Designing a nanobody against a PucR helix-turn-helix domain

A helical surface rich in arginine and histidine is an awkward thing to grip, because its polar groups are comfortable in water and a binder must compensate for each one it buries. That is the problem posed by this site on a PucR C-terminal helix-turn-helix domain-containing protein from Streptomyces. All structures and binding outcomes here are computed, not measured.

The target sequence is: MPHTTPPIPGEGSAPATLERLLAAVPADVRAVFSARTLRPLLPEHDRTGTLLHTLETFLHHDASWSRTAAALHLHVNTVRYRIHRIEHLTGRDLTRLSHRLDLRAALLCRAGAGEGAA

The starting nanobody is: QVQLVESGGGLVQAGGSLRLSCAASGFTSSIFAMGWYRQAPGKEREFVAAIILRDGYTYYADSVKGRFTISRDNAKNTVYLQMNSLKPEDTAVYYCAVDLGTNPFSIPEADYWGQGTQVTVSS

The predicted pose of the binder on its target:
């Protein structure tokens, strides 16, 4: 049978960033990953969103205590205490890159969930 | 069922030392942090020190940094506050506090409080 090779999808628009790569993951897979990874920080456990926002800001500033504290208008000890609480709740070690990448990916998957295939 | 047992308060002259202890029992979930607050007459309760039980990281109020040391014995869910170079301004009721880590509020946070122990520093 000669070949009815399907076109190579997305060759000219292949994902170049983690965010674009994750957007290509099926929406249900993204939703499960983000919910499982971020569960203790989500509204049913943290109605204020304070820890989730702190985590987003911390990762945005490359895990810098001082830049995160400046961005949130907090003392660095408050940021450090919140990050320790996030580690306690999630079981992650935010000094490890692999754990920060998992959390960053979960945040990206969550952000796309609100814009998903409606 | 949940119990915080404080000890070590008392009367001491300025420049002296005291060691407070607080033993936590009856908790069904792991404790995130333990610490100390204090309240002087006519003043609001203020943070003194805290320790994260998992890794031993410590936090101090600026007014006590360098003079007070918090430490832990995880086998007993017990924390200690070594208070050196005491000043009359340190006179207060000292409260043990437990943070279970399930409340999203900022540091320092406490879900449970001890009954307090008096520390009096005479000049």
């Amino acid at each position: 049978m000669p070949h009815t090779t399907p076109p190579i999808p997305g060759e000219g628009s292949a994902p170049a960033t983690l965010e674009r790569l994750l957007a290509a993951v099926p929406a249900d897979v993204r939703a499960v990953f983000s919910a499982r990874t971020l569960r203790p920080l989500l509204p049913e456990h943290d109605r204020t969103g304070t820890l989730l926002h702190t985590l987003e800001t911390f990762l945005h500033h490359d895990a810098s205590w001082s830049r995160t504290a400046a961005a949130l208008h907090l003392h660095v000890n408050t940021v450090r205490y919140r990050i320790h609480r996030i580690e306690h709740l999630t079981g992650r070690d935010l000094t490890r890159l692999s754990h920060r990448l998992d959390l960053r990916a979960a945040l990206l998957c969550r952000a796309g969930a609100g814009e998903g295939a409606a | 069922q949940v119990q915080l047992v404080e000890s070590g308060g008392g009367l001491v002259q300025a420049g002296g030392s005291l060691r407070l202890s607080c033993a936590a029992s009856g908790f069904t979930s792991s404790i995130f942090a333990m610490g100390w607050y204090r309240q002087a007459p006519g003043k609001e309760r203020e943070f003194v020190a805290a320790i994260i039980l998992r890794d031993g990281y410590t936090y101090y109020a600026d007014s006590v940094k360098g003079r007070f040391t918090i430490s832990r014995d995880n086998a007993k869910n017990t924390v200690y506050l070594q208070m050196n170079s005491l000043k009359p301004e340190d006179t207060a009721v000292y409260y043990c506090a437990v943070d279970l880590g399930t409340n999203p509020f900022s540091i320092p946070e406490a879900d449970y409080w001890g009954q307090g122990t008096q520390v009096t520093v005479s000049s």

Numbering runs sequentially along each chain, not by an antibody scheme. Each step mutates the incumbent, the best nanobody so far.

Step 1 changes arginine 54 to histidine in CDR2 and aspartate 99 to glycine in CDR3. The starting design has no reliable placement on the target, so neither has assignable contacts. In this variant, predicted recognition is poorer than in the incumbent. Two charges are gone, but without a dependable pose the cause is unclear.

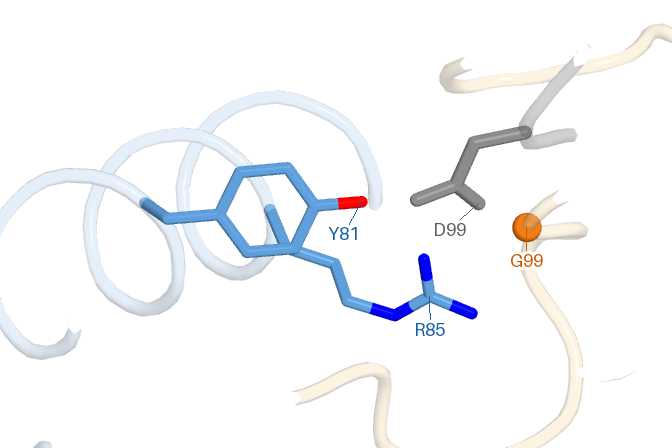
Aspartate 99 to glycine near target Tyr81 and Arg85, with the old side chain gray, the new residue orange and the target blue. Here and below, any dashes link polar atoms that lie close in one sampled model; the text follows the consensus of the predictions, so the two can differ.

Step 2 changes glycine 101 to asparagine and asparagine 103 to lysine, both in CDR3. Given these mutations, the model expects essentially unaltered binding. Placement remains uncertain, and neither is kept.

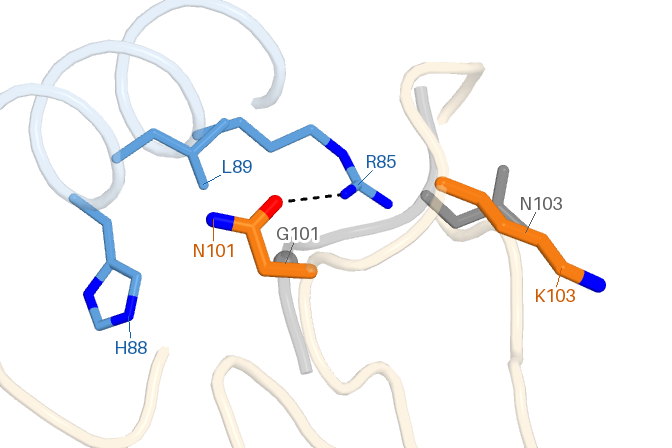
Glycine 101 to asparagine and asparagine 103 to lysine, with target Arg85, His88 and Leu89.

Step 3 changes arginine 54 to isoleucine. Swap in this hydrophobic side chain and the nanobody is predicted to bind much like the incumbent, which stays. The arginine's charge seems to matter little at this stage.

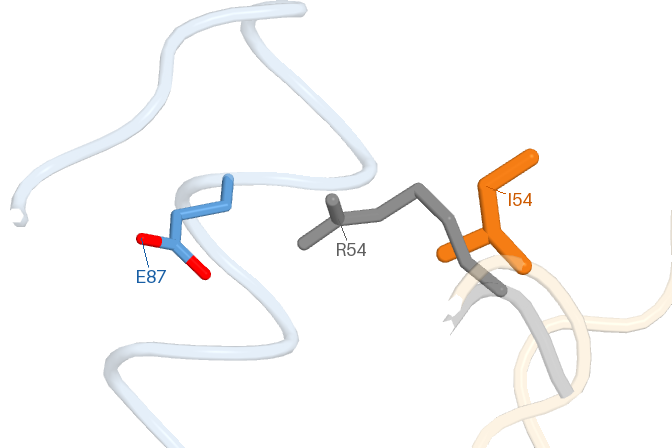
Arginine 54 to isoleucine, with target Glu87.

Step 4 changes tyrosine 57 to isoleucine in CDR2 and aspartate 99 to asparagine. Once both are in place, binding is expected to decrease. A ring and a charge disappear together, and no trustworthy pose separates their effects.

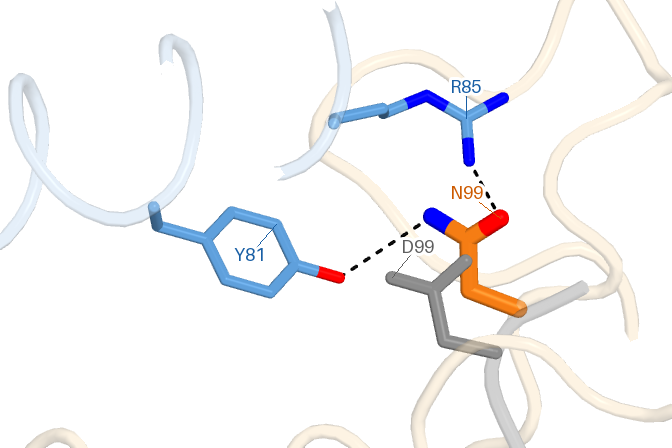
Aspartate 99 to asparagine, with target Tyr81 and Arg85.

Step 5 changes isoleucine 52 to glycine in CDR2. Predicted binding afterwards is weaker. The pose is still unsettled, but glycine may remove useful hydrophobic bulk or loosen the loop.

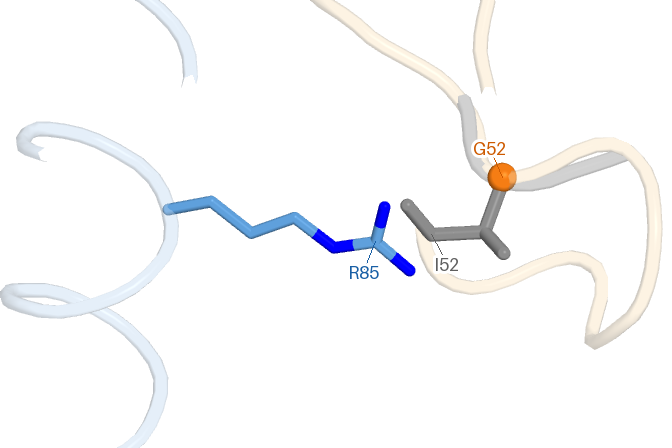
Isoleucine 52 to glycine near target Arg85, with the old binder laid onto the new pose.

Step 6 changes phenylalanine 32 to threonine in CDR1. Modelled recognition is poorer in this variant, so the starting design stands. A small polar side chain may be no substitute for the ring, though there are no reliable contacts to check.

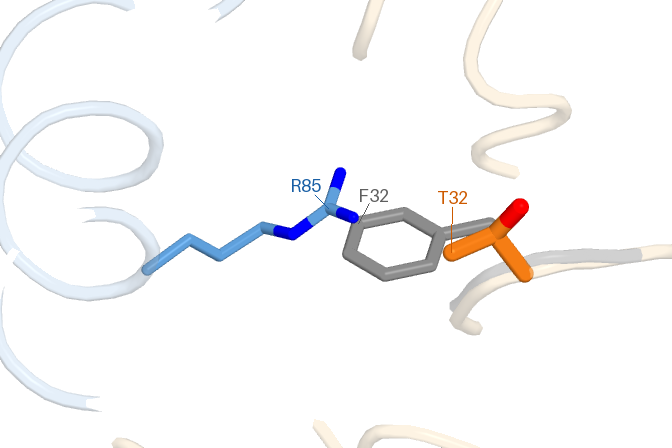
Phenylalanine 32 to threonine near target Arg85, with the old binder superposed on the new pose.

Step 7 changes phenylalanine 105 to tyrosine and serine 106 to glutamate, in CDR3. Given this pair, the model expects improved binding, and both are carried forward. A credible pose emerges, with Tyr105 against target Arg85 and the Glu106 backbone hydrogen-bonded to target Arg82. Negative charge plausibly suits this basic surface, but neither mutation can be credited alone.

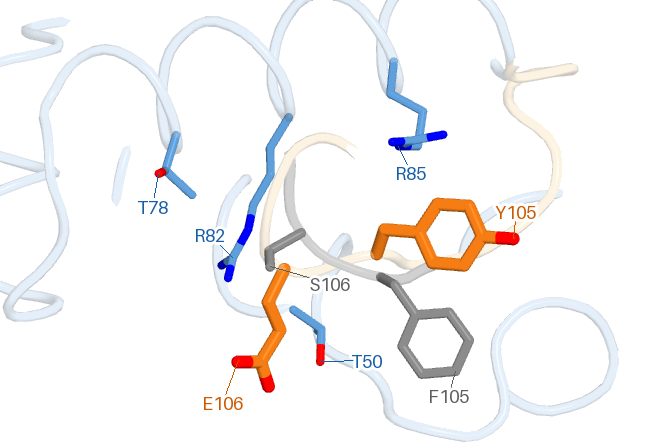
Phenylalanine 105 to tyrosine and serine 106 to glutamate, with target Thr50, Thr78, Arg82 and Arg85.

Step 8 changes tyrosine 57 to histidine and aspartate 99 to histidine. Tyr57 lies against target Arg80 and His84, hydrogen-bonding to the former, while Asp99 hydrogen-bonds to target Tyr81 and forms a salt bridge with Arg85. Swap in the histidines and the nanobody ends up a far weaker predicted binder. It no longer has a dependable pose, perhaps because two anchors are disturbed at once.

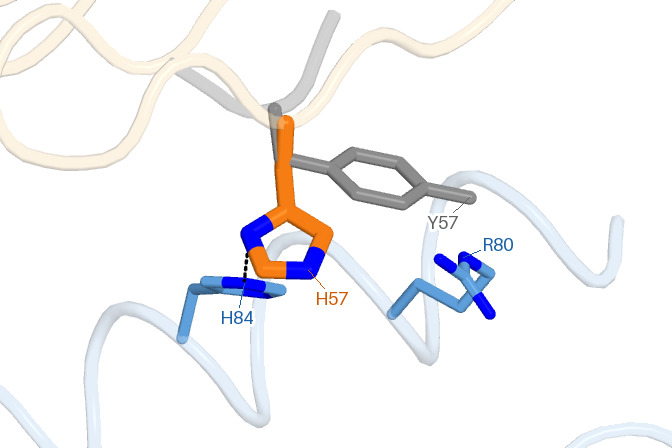
Tyrosine 57 to histidine, with target Arg80 and His84.

Step 9 changes isoleucine 107 to serine, at a CDR3 position that only grazes target Arg85. Once serine is there, binding is expected to increase greatly, making this the incumbent. Ser107 has no persistent target contact, but the nanobody shifts. Its Arg54 now packs against and hydrogen-bonds to target His88, and its Thr102 meets target Thr50. Binder Asp99 loses both its interactions, and binder Tyr59 stops resting on target His84. The benefit is probably indirect, with a smaller, polar residue letting CDR3 settle differently.

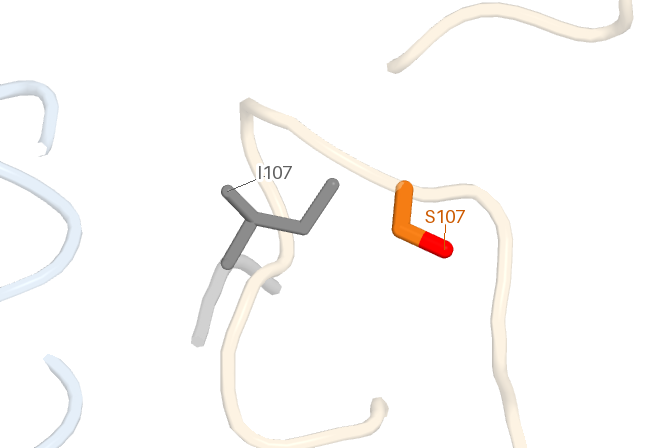
Isoleucine 107 to serine, with the old binder laid onto the new pose and no target residue close enough to draw.

Step 10 changes tyrosine 57 to proline and tyrosine 59 to phenylalanine, in CDR2. Tyr57 rests on target His84, while Tyr59 covers target Asn77, Arg80 and Tyr81 and hydrogen-bonds to His84. Predicted binding after these mutations is stronger, and both are kept. The packing survives, the hydroxyl's bond goes, and the backbone of binder Thr58 gains a hydrogen bond to target Arg80. Proline may stiffen that backbone usefully, although its contribution is not isolated.

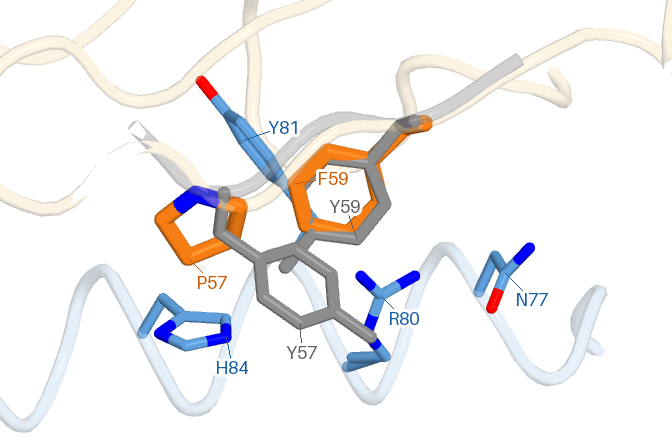
Tyrosine 57 to proline and tyrosine 59 to phenylalanine, with target Asn77, Arg80, Tyr81 and His84.

Step 11 changes tyrosine 105 to alanine. By now the tyrosine sits against target His75 and Asn77, hydrogen-bonding to the latter. In the alanine variant, predicted recognition is poorer. The pose moves, leaving Ala105 just brushing target Leu51, Arg82 and Arg85. Binder Asp99 recovers its earlier partners, but binder Thr102 and Asn103 lose their hydrogen bonds to target Arg82. The tyrosine likely holds the loop in register.

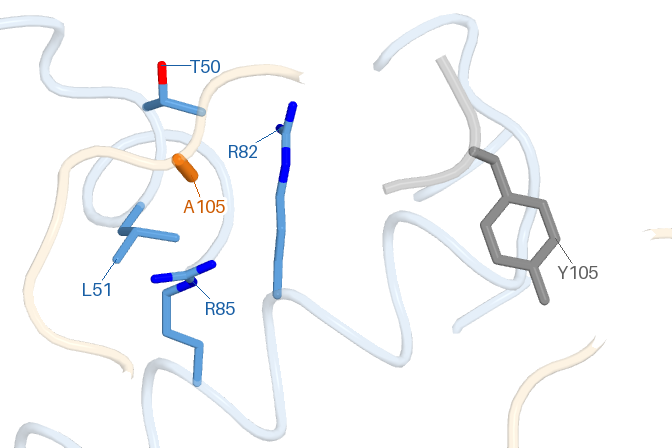
Tyrosine 105 to alanine near target Thr50, Leu51, Arg82 and Arg85, with the old binder overlaid on the new pose.

Step 12 changes threonine 102 to valine in CDR3. The threonine contacts target Leu51 and Arg82, and its backbone hydrogen-bonds to that arginine. Given valine, the model expects about the same binding, so the incumbent stays. Val102 preserves these contacts and adds target Thr50, while binder Phe59 loses touch with target Asn77. Shape and backbone apparently matter more here than the hydroxyl.

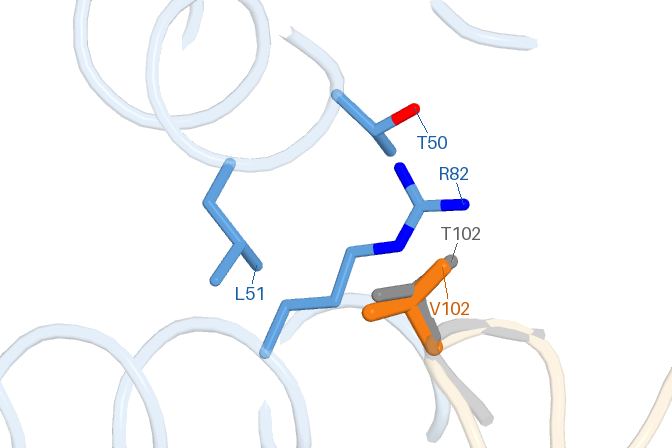
Threonine 102 to valine, with target Thr50, Leu51 and Arg82.

Step 13 changes asparagine 103 to glutamate and glutamate 106 to leucine. Asn103 hydrogen-bonds to target Arg82. Glu106 lies along target Leu74 and Thr78, hydrogen-bonding to Thr78 and the His75 backbone. Swap in the pair and the nanobody ends up a weaker predicted binder. In a shifted pose, the Glu103 backbone bonds to target Arg85, and Leu106 moves to target Thr50, Leu51 and Arg82. Leucine cannot reproduce the carboxylate's hydrogen bonds, though either mutation could be responsible.

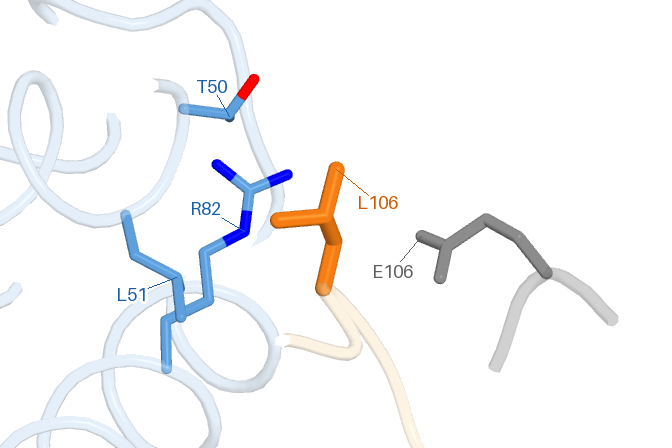
Glutamate 106 to leucine near target Thr50, Leu51 and Arg82, with the old binder laid onto the new pose.

Step 14 changes phenylalanine 59 to tyrosine and glutamate 106 to aspartate. Phe59 covers target Asn77, Arg80 and Tyr81, and Glu106 engages target Leu74, His75 and Thr78. Once both are replaced, binding is expected to decrease sharply. Tyr59 regains its bond to target His84 and Asp106 forms a salt bridge with target Arg82, but the pose shifts, costing binder Thr58 and Asn103 their hydrogen bonds. Aspartate may be too short for glutamate's site, and the restored hydroxyl may also contribute.

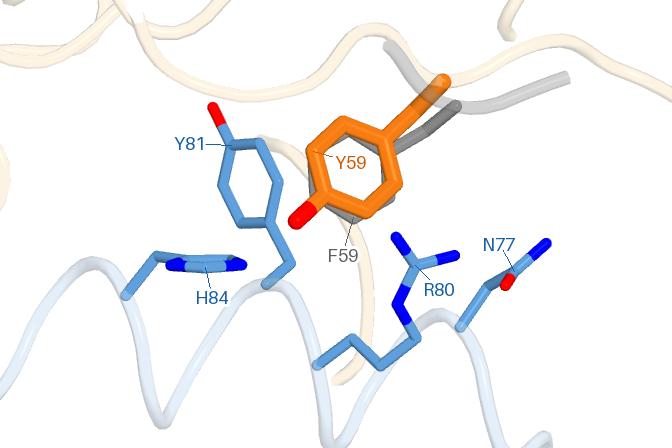
Phenylalanine 59 to tyrosine, with target Asn77, Arg80, Tyr81 and His84.

Step 15 changes isoleucine 52 to leucine and proline 104 to isoleucine. Ile52 touches target His84, and Pro104, in CDR3, rests on target Tyr81. Predicted binding afterwards is far weaker. Leu52 keeps its partner, but Ile104 moves to target Asp46 and Leu51. Despite new hydrogen bonds elsewhere, the repositioned nanobody loses those from its Thr102 and Asn103 to target Arg82. Losing proline's rigidity is a plausible cause, though the leucine cannot be excluded.

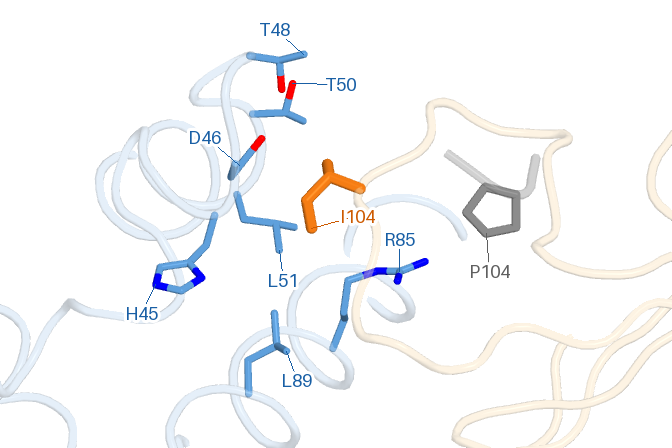
Proline 104 to isoleucine near target residues including Asp46 and Leu51, with the old binder superposed on the new pose.

The best design overall comes from step 10 and is predicted to bind far better than the start, with a confidently modelled interface. It carries Pro57, Phe59, Tyr105, Glu106 and Ser107.

Its sequence is: QVQLVESGGGLVQAGGSLRLSCAASGFTSSIFAMGWYRQAPGKEREFVAAIILRDGPTFYADSVKGRFTISRDNAKNTVYLQMNSLKPEDTAVYYCAVDLGTNPYESPEADYWGQGTQVTVSS

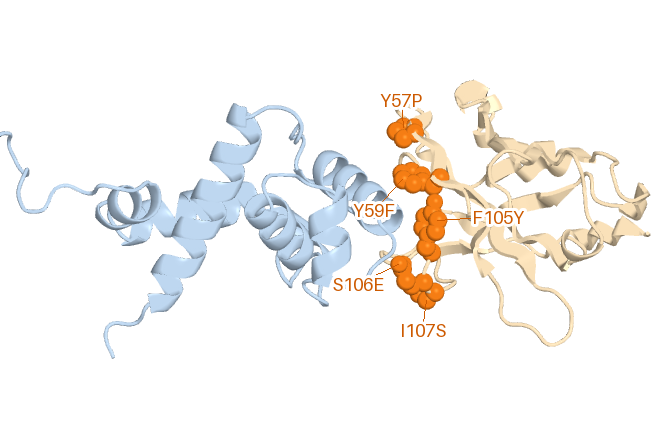
The final complex, with the target pale blue, the binder pale orange and side chains that differ from the start as orange spheres.

The predictions favor aromatic and aliphatic cover for the target helix running through Asn77 to His88. The binder's Phe32 spans target Tyr81, His84, Arg85 and His88. Its Ala33, Phe59 and Pro104 also meet target Tyr81, and its Ile52 and Pro57 meet target His84. Target Arg80 and Arg82 take hydrogen bonds from neutral partners, namely binder Asn103 and the backbones of Thr58 and Thr102.

In CDR3, they favor threonine or valine at 102, tyrosine at 105 against target His75 and Asn77, glutamate at 106 reaching target His75 and Thr78, and serine over isoleucine at 107. They disfavor stripping bulk from binder positions 32, 52 or 105 and, on the evidence of paired mutations only, replacing Asp99, Pro104 or Glu106. They also disfavor gaining a salt bridge at the cost of this arrangement, however inviting the target's arginines look.